Interviewer: The target is a glycerol dehydratase reactivase beta/small subunit family protein from Fusobacterium: MDEFIGIHIHINKKIASNSVIKSIFWGIEEEGIPYKTYEIEEGNSDSLGYEASKISRLGVGIGVDDNYITLYYEKLNLGEALFKYKTLSKENILRSLGKNAARLIKGEPFTIPKD
The starting antibody is given as heavy chain, then light chain, each numbered straight through: VH: EVQLQESGPSLVKPSQTLSLTCSVTGDSITNGYWSWIRKFPGNKLEYMGYIGFEDHAYYHPSLKSRISITRDTSKNQYYLQLNSVTTEDTATYYCARILRGYWGQGTSVTVSS VL: DIVLTQSPATLSVTPGDSVSLSCRASQSVMLLLHWYQQKSHESPRLLIKYADTLDSGIPSRFSGSGSGTDFTLSINSVETEDFGMYFCQQTDGNTVTFGGGTKLEIK

Predicted structure:
């Protein structure tokens, strides 16, 4: 039984060493919710985020590939990401996705990235 | 400026319970997860666990049977209890907000008859 | 069960030397590797987070690099205030692990 309680982040291995993903981690850390990362060989951001949300005990998952990052809640259908942004977006946009994953768990209003 | 300060006894007898308090100012302990770490003689660090969102706590597996981390949000304090201590629990104990870089000054605890 | 192995255990240098400290993880931690300094009678001080990001207020002579399993902390032109212990640390959910440390001492 997986005893981790927090956000699950599924990351396609192709992007896992790219420093751009640190912005997601910073966003979550600023809101203070634990997260656990998984390097995945295959999958796009939607399938990764969808699967992560189903495994997370808190029902919140993030999917990352070299094109997009997605935020999923467990009750959303595949393709219905709560937020979806290009992976090579500005730092504040990527950070907002991490923040909103934590805020979803806490029941707090989402942040809307500027620009 | 977030500040953390440990308090508690500096000497505890074997088989007793070690109880420490971390007092936090400059931020609410409801924001984030708050940790206990200890440093043994010989400069080895051990992560003991944390308390966080909705009182979810994590404990290092080697301590799980005898550790408890709790909090009192009205006092903005969180606590460490370590039961059945032995001389091997002699260490400097730190409270910390890991990754935000906030650490207490540390409190030296000796377990001795 | 991630083990962090730091090398060397002790590094003796003269102020002004440039040095590199190694941390190797038993499995990939991606970029979730952080560096701390601890001087005698002081609390640990966060230097670098997420492999290469300098924490606020840390001098630029410190730098970090690496990803996956192999990580390096570099100090360009060591100053007398830099002597002490250096620890790497990883985070992955609720499993936080520290390396065994490298002691940086004056030659």
Every structure and binding effect discussed here is computed from models, not measured. The first mutant is heavy F53Q + heavy H56F, both in CDR-H2. How does it fare?

Designer: It is a poorer predicted binder, so the start stays the incumbent. Heavy F53 packs against target I33, I105 and K106; Q53 keeps only a backbone-to-backbone hydrogen bond with target G32. Heavy F56 trades H56's contact with target I5 for I33, P34 and L58, but heavy K64 loses its salt bridge to target E3. Polar glutamine probably suits this largely greasy patch less well than phenylalanine.

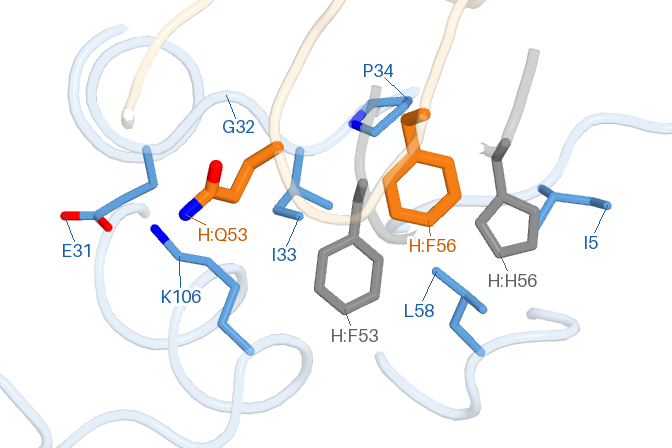
Heavy F53Q and H56F, with old side chains in gray, new ones in orange and target residues I5, E31, G32, I33, P34, L58 and K106 in blue. Throughout, dashed lines are the polar contacts of just the one model drawn; the text goes by what most predictions agree on, which may be fewer bonds.

Interviewer: Next, heavy F53R + light N94Y, the second in CDR-L3. What happens?

Designer: Predicted affinity decreases, and the incumbent stands. Heavy R53 touches only target K106, losing I33 and I105. Light N94 rests on target F4, whereas Y94 moves to P34 and Y35 and hydrogen-bonds to E29. Those new contacts don't rescue the pair, perhaps because arginine and target K106 are both positively charged.

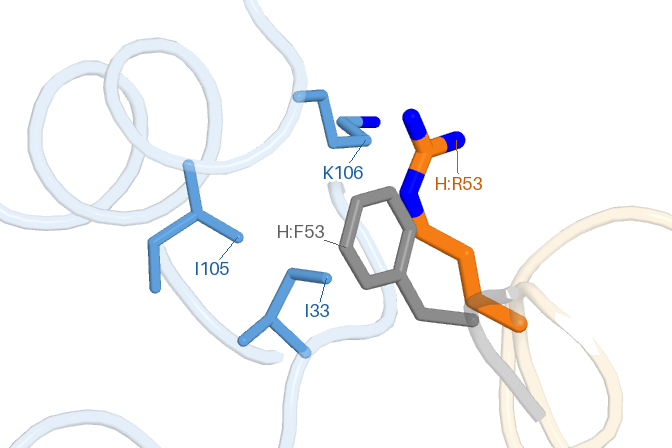
Heavy F53R beside target residues I33, I105 and K106.

Interviewer: Now a triple: heavy Y33A in CDR-H1, light T53D in CDR-L2 and light G93L in CDR-L3.

Designer: This mutant is computed to be strongly unfavorable and is set aside. In the incumbent, heavy Y33 hydrogen-bonds to target E29 and covers P34, light T53 bonds to K22 and leans on W26, and light G93 pairs backbone to backbone with Y35. The mutant's model is too uncertain to show what replaces them. Alanine may simply be too small to fill tyrosine's place, but the three substitutions can't be separated.

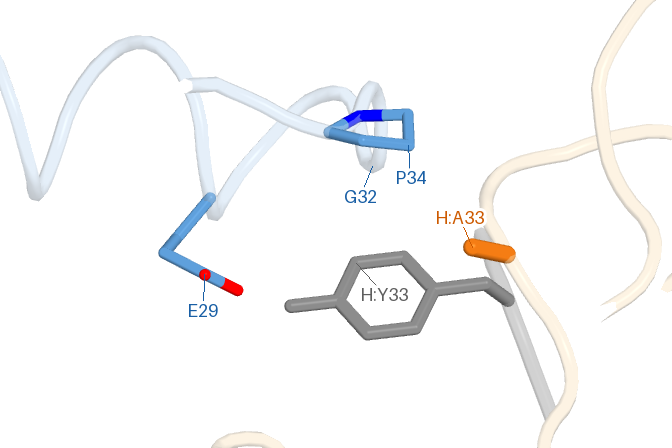
Heavy Y33A beside target residues E29, G32 and P34.

Interviewer: What about neighbors in CDR-L3, light D92W + light G93E?

Designer: Binding is predicted to diminish sharply, so neither substitution is kept. Light D92 sits against target K36, and G93 makes the backbone pairing with target Y35. No reliable arrangement emerges for W92 or E93. One plausible reason is crowding, since both new side chains are much larger than the ones they replace.

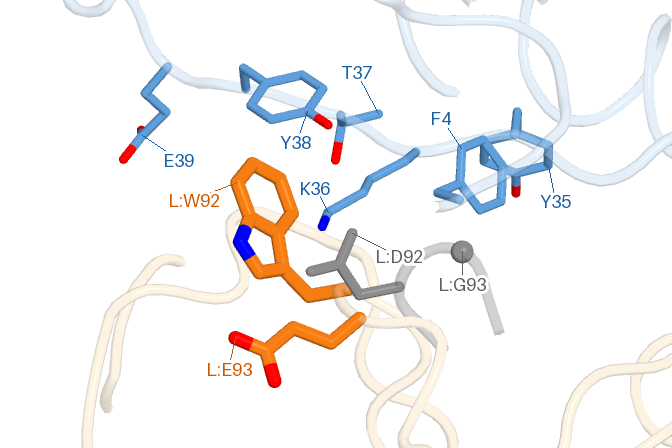
Light D92W and G93E beside target residues F4, Y35, K36, T37, Y38 and E39.

Interviewer: Consider light M30S in CDR-L1 + light D52Y in CDR-L2.

Designer: A far poorer predicted binder; the incumbent is unchanged. Light M30 lies across target I11, A16, T37 and E39, while D52 forms a salt bridge with K22. The mutant's contacts can't be read with confidence. Tyrosine has no negative charge to offer K22, which may be part of the loss, though M30S could contribute too.

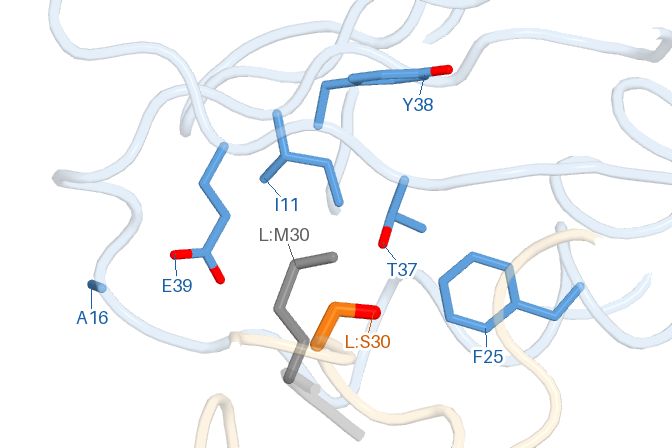
Light M30S beside target residues I11, A16, F25, T37, Y38 and E39.

Interviewer: Then heavy F53Y + light D92G?

Designer: Computed to be unfavorable, so it goes no further. Heavy Y53 keeps all of F53's partners: target I33, I105 and K106. Light G92, however, has only slight contact with K36, and neighboring G93 loses its backbone bond to Y35. Light N94 gains a hydrogen bond to K36. Losing the aspartate's negative charge near that lysine may matter, but the pair doesn't prove it.

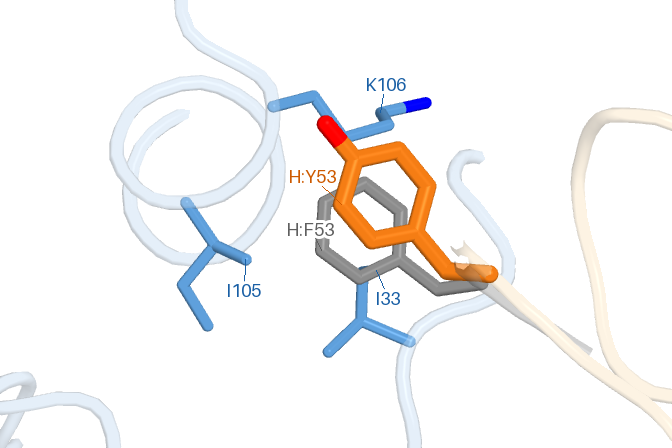
Heavy F53Y beside target residues I33, I105 and K106.

Interviewer: Another triple: heavy G52W in CDR-H2, light T53D and light N94D.

Designer: This one is predicted to boost binding, and all three substitutions carry forward in a new incumbent. Heavy G52 has no steady target contact; W52 covers target I5, I33, P34 and L58, while neighboring F53 keeps only K106. Light D53 retains W26 and gains a salt bridge with K22. Light D94 stays on F4, as N94 did. The large aromatic surface and the added charge pairing both look helpful, though their shares are unknown.

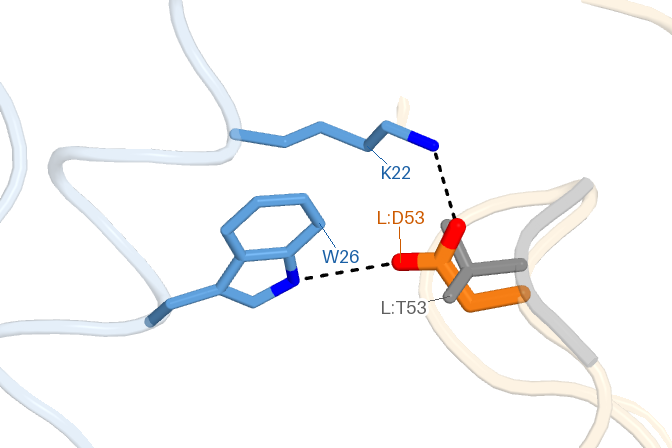
Light T53D beside target residues K22 and W26.

Interviewer: From that incumbent, heavy F53L + light L32F + light D94R, with L32 in CDR-L1?

Designer: Predicted affinity decreases heavily, and the incumbent holds. Before the change, heavy F53 touches target K106, light L32 packs against F25 and Y35, and light D94 rests on F4. Afterward, none of the three new residues can be placed reliably. Phenylalanine's extra bulk at light 32 might not fit, but that is only a guess.

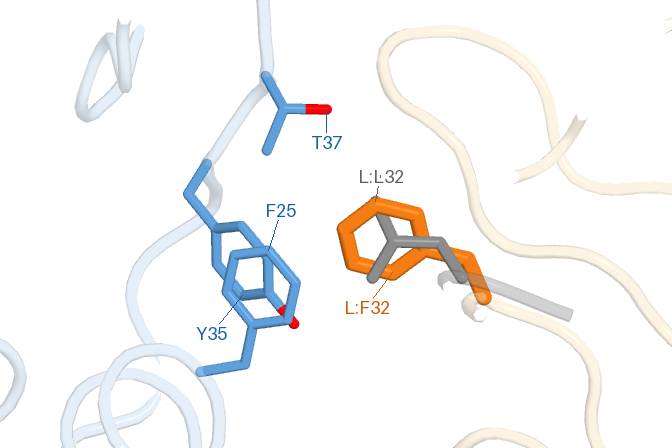
Light L32F beside target residues F25, Y35 and T37.

Interviewer: How about heavy Y33K + light S28A + light Y50D, spanning CDR-H1, CDR-L1 and CDR-L2?

Designer: Again much poorer by prediction, and nothing is carried over. Heavy Y33 bonds to target E29 and lies over G32, I33 and P34. Light S28 hydrogen-bonds to E39, and light Y50 covers K22, F25 and W26 while bonding to Y35. The new contacts are unresolved. Aspartate probably can't replace tyrosine's aromatic surface beside F25 and W26, although any of the three could be costly.

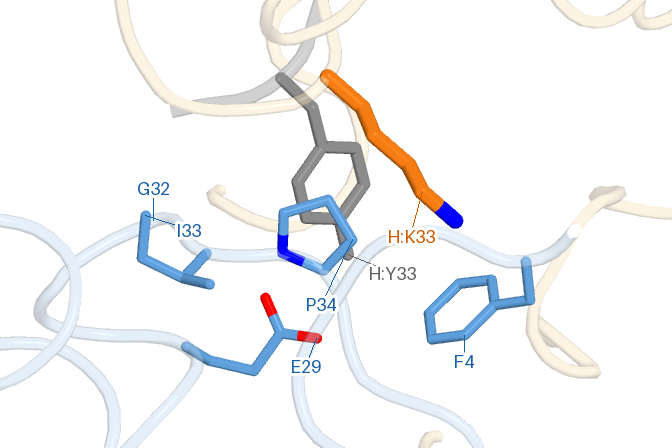
Heavy Y33K beside target residues F4, E29, G32, I33 and P34.

Interviewer: The same heavy position again: heavy Y33I + light M30V.

Designer: A better predicted binder, so both substitutions join the incumbent. Heavy I33 gives up the hydrogen bond to target E29 but still packs on target G32, I33 and P34. Light V30 keeps M30's contacts with I11, T37 and E39. Heavy R100 gains a salt bridge with E29, while light D53 no longer packs on W26. Both new side chains are hydrophobic, which seems to suit their greasy neighbors.

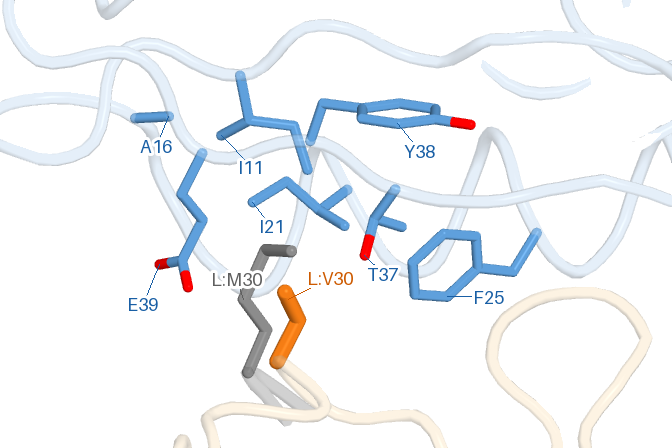
Light M30V beside target residues I11, A16, I21, F25, T37, Y38 and E39.

Interviewer: Now heavy Y50F in CDR-H2, with light V30T and light D92G.

Designer: The combination is computed to be strongly unfavorable, and the incumbent remains. Heavy F50 stays on target P34, as Y50 did. Light T30 gains a hydrogen bond to T37 but loses I11. Light D92 hydrogen-bonds to T37, including its backbone; G92 leaves just a faint touch there. Light G93's backbone bond to Y35 and heavy R100's salt bridge to E29 also vanish. Glycine has no side chain with which to replace D92's bonds, a likely part of the cost.

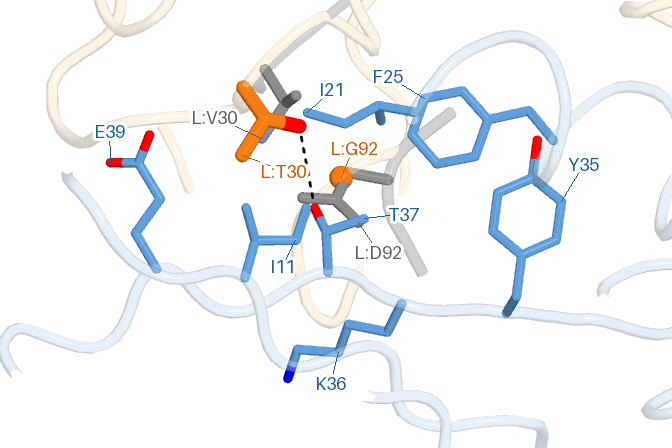
Light V30T and D92G beside target residues I11, I21, F25, Y35, K36, T37 and E39.

Interviewer: And heavy R100K in CDR-H3 + light L31V in CDR-L1?

Designer: Predicted binding is essentially unchanged, so the incumbent is retained. Heavy K100 loses R100's salt bridge with target E29. Light V31 keeps L31's contacts with N18 and K22 and adds F25. Either both substitutions are nearly neutral or a small loss offsets a small gain; the pair can't say which.

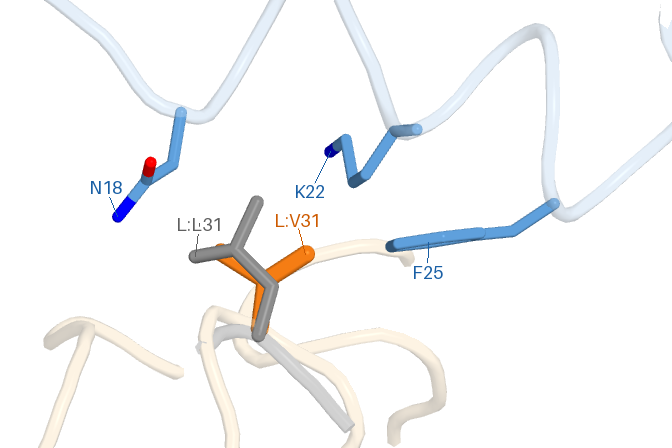
Light L31V beside target residues N18, K22 and F25.

Interviewer: What does heavy F53D + light D92L do?

Designer: It is predicted to diminish binding severely, and neither substitution survives. Heavy F53 packs on target I33 and K106, and light D92 holds T37 through hydrogen bonds. The model gives no dependable view of D53 or L92. Leucine's side chain can't form D92's hydrogen bonds, which offers one possible explanation.

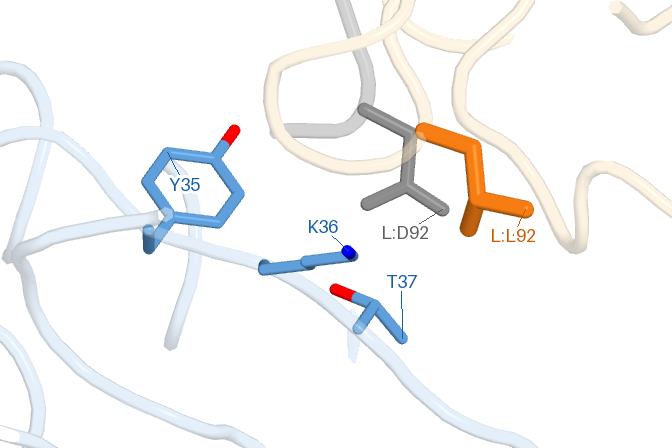
Light D92L beside target residues Y35, K36 and T37.

Interviewer: Try two added tyrosines, heavy G32Y in CDR-H1 + light T91Y in CDR-L3.

Designer: There is no meaningful change in predicted affinity, and the incumbent stays. Heavy G32 only grazes target E31 and G32; Y32 grazes those and E30. Light T91 has a marginal contact with Y35, which Y91 lacks. Elsewhere, light D94 gains a salt bridge with K36 and light V30 loses T37. Both sites seem to lie at the edge of the interface, where extra size buys little.

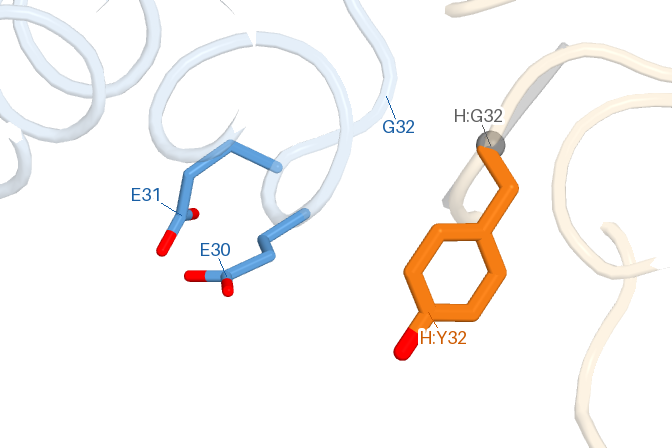
Heavy G32Y beside target residues E30, E31 and G32.

Interviewer: Finally for CDR-L3, light D94N + light V96Y?

Designer: Computed to be favorable, and both substitutions enter the incumbent, returning light 94 to its original asparagine. N94 still packs on target F4, while Y96 adds only a marginal touch on P34, where V96 has no steady contact. Light L31 gains I21, and light Y50's backbone gains a hydrogen bond to K22. These modest shifts don't clearly explain the improvement.

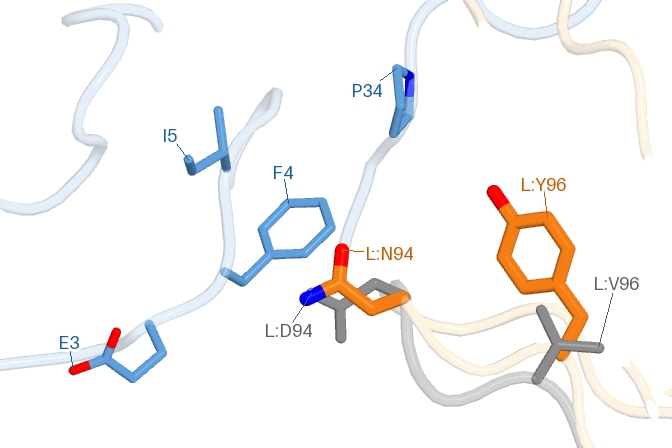
Light D94N and V96Y beside target residues E3, F4, I5 and P34.

Interviewer: So which design finishes as the overall best?

Designer: That incumbent, a far better predicted binder than the start. It carries heavy Y33I and G52W with light M30V, T53D and V96Y: VH: EVQLQESGPSLVKPSQTLSLTCSVTGDSITNGIWSWIRKFPGNKLEYMGYIWFEDHAYYHPSLKSRISITRDTSKNQYYLQLNSVTTEDTATYYCARILRGYWGQGTSVTVSS VL: DIVLTQSPATLSVTPGDSVSLSCRASQSVVLLLHWYQQKSHESPRLLIKYADDLDSGIPSRFSGSGSGTDFTLSINSVETEDFGMYFCQQTDGNTYTFGGGTKLEIK

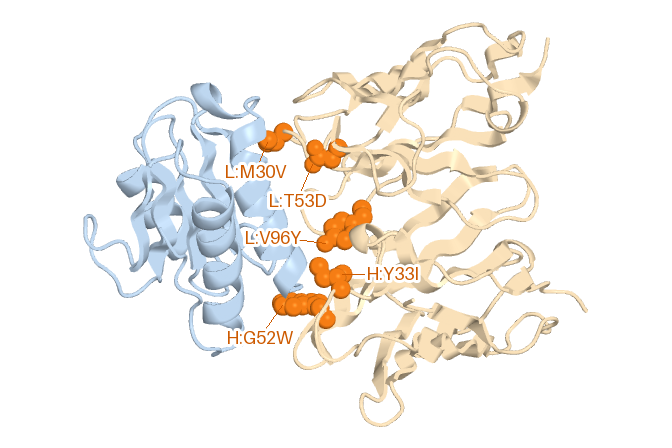
The whole final complex, with the target in pale blue, the binder in pale orange and the side chains that differ from the start as orange spheres.

Interviewer: What does this target want from a binder?

Designer: The predictions favor a greasy heavy-chain surface over target I33 and P34: isoleucine at 33, tryptophan at 52 and phenylalanine at 53. Alanine or lysine at 33, and every replacement tried at 53, appear only in losing mutants. Heavy R97 supplies a salt bridge to target E29, though it is never varied.

On the light chain, they favor acids at 52 and 53 facing target K22, tyrosine at 50 near F25 and W26, and a hydrophobic residue at 30, where serine and threonine accompany losses. Keep leucine at 32, aspartate at 92 for T37, and glycine at 93 for its backbone bond to Y35. At 94, asparagine or aspartate fits beside F4; arginine and tyrosine occur in losing mutants.

Heavy 32 and 100 and light 31 and 91 look more forgiving, at least in the pairs tried. Because substitutions always arrive together, these are leanings rather than proven single effects.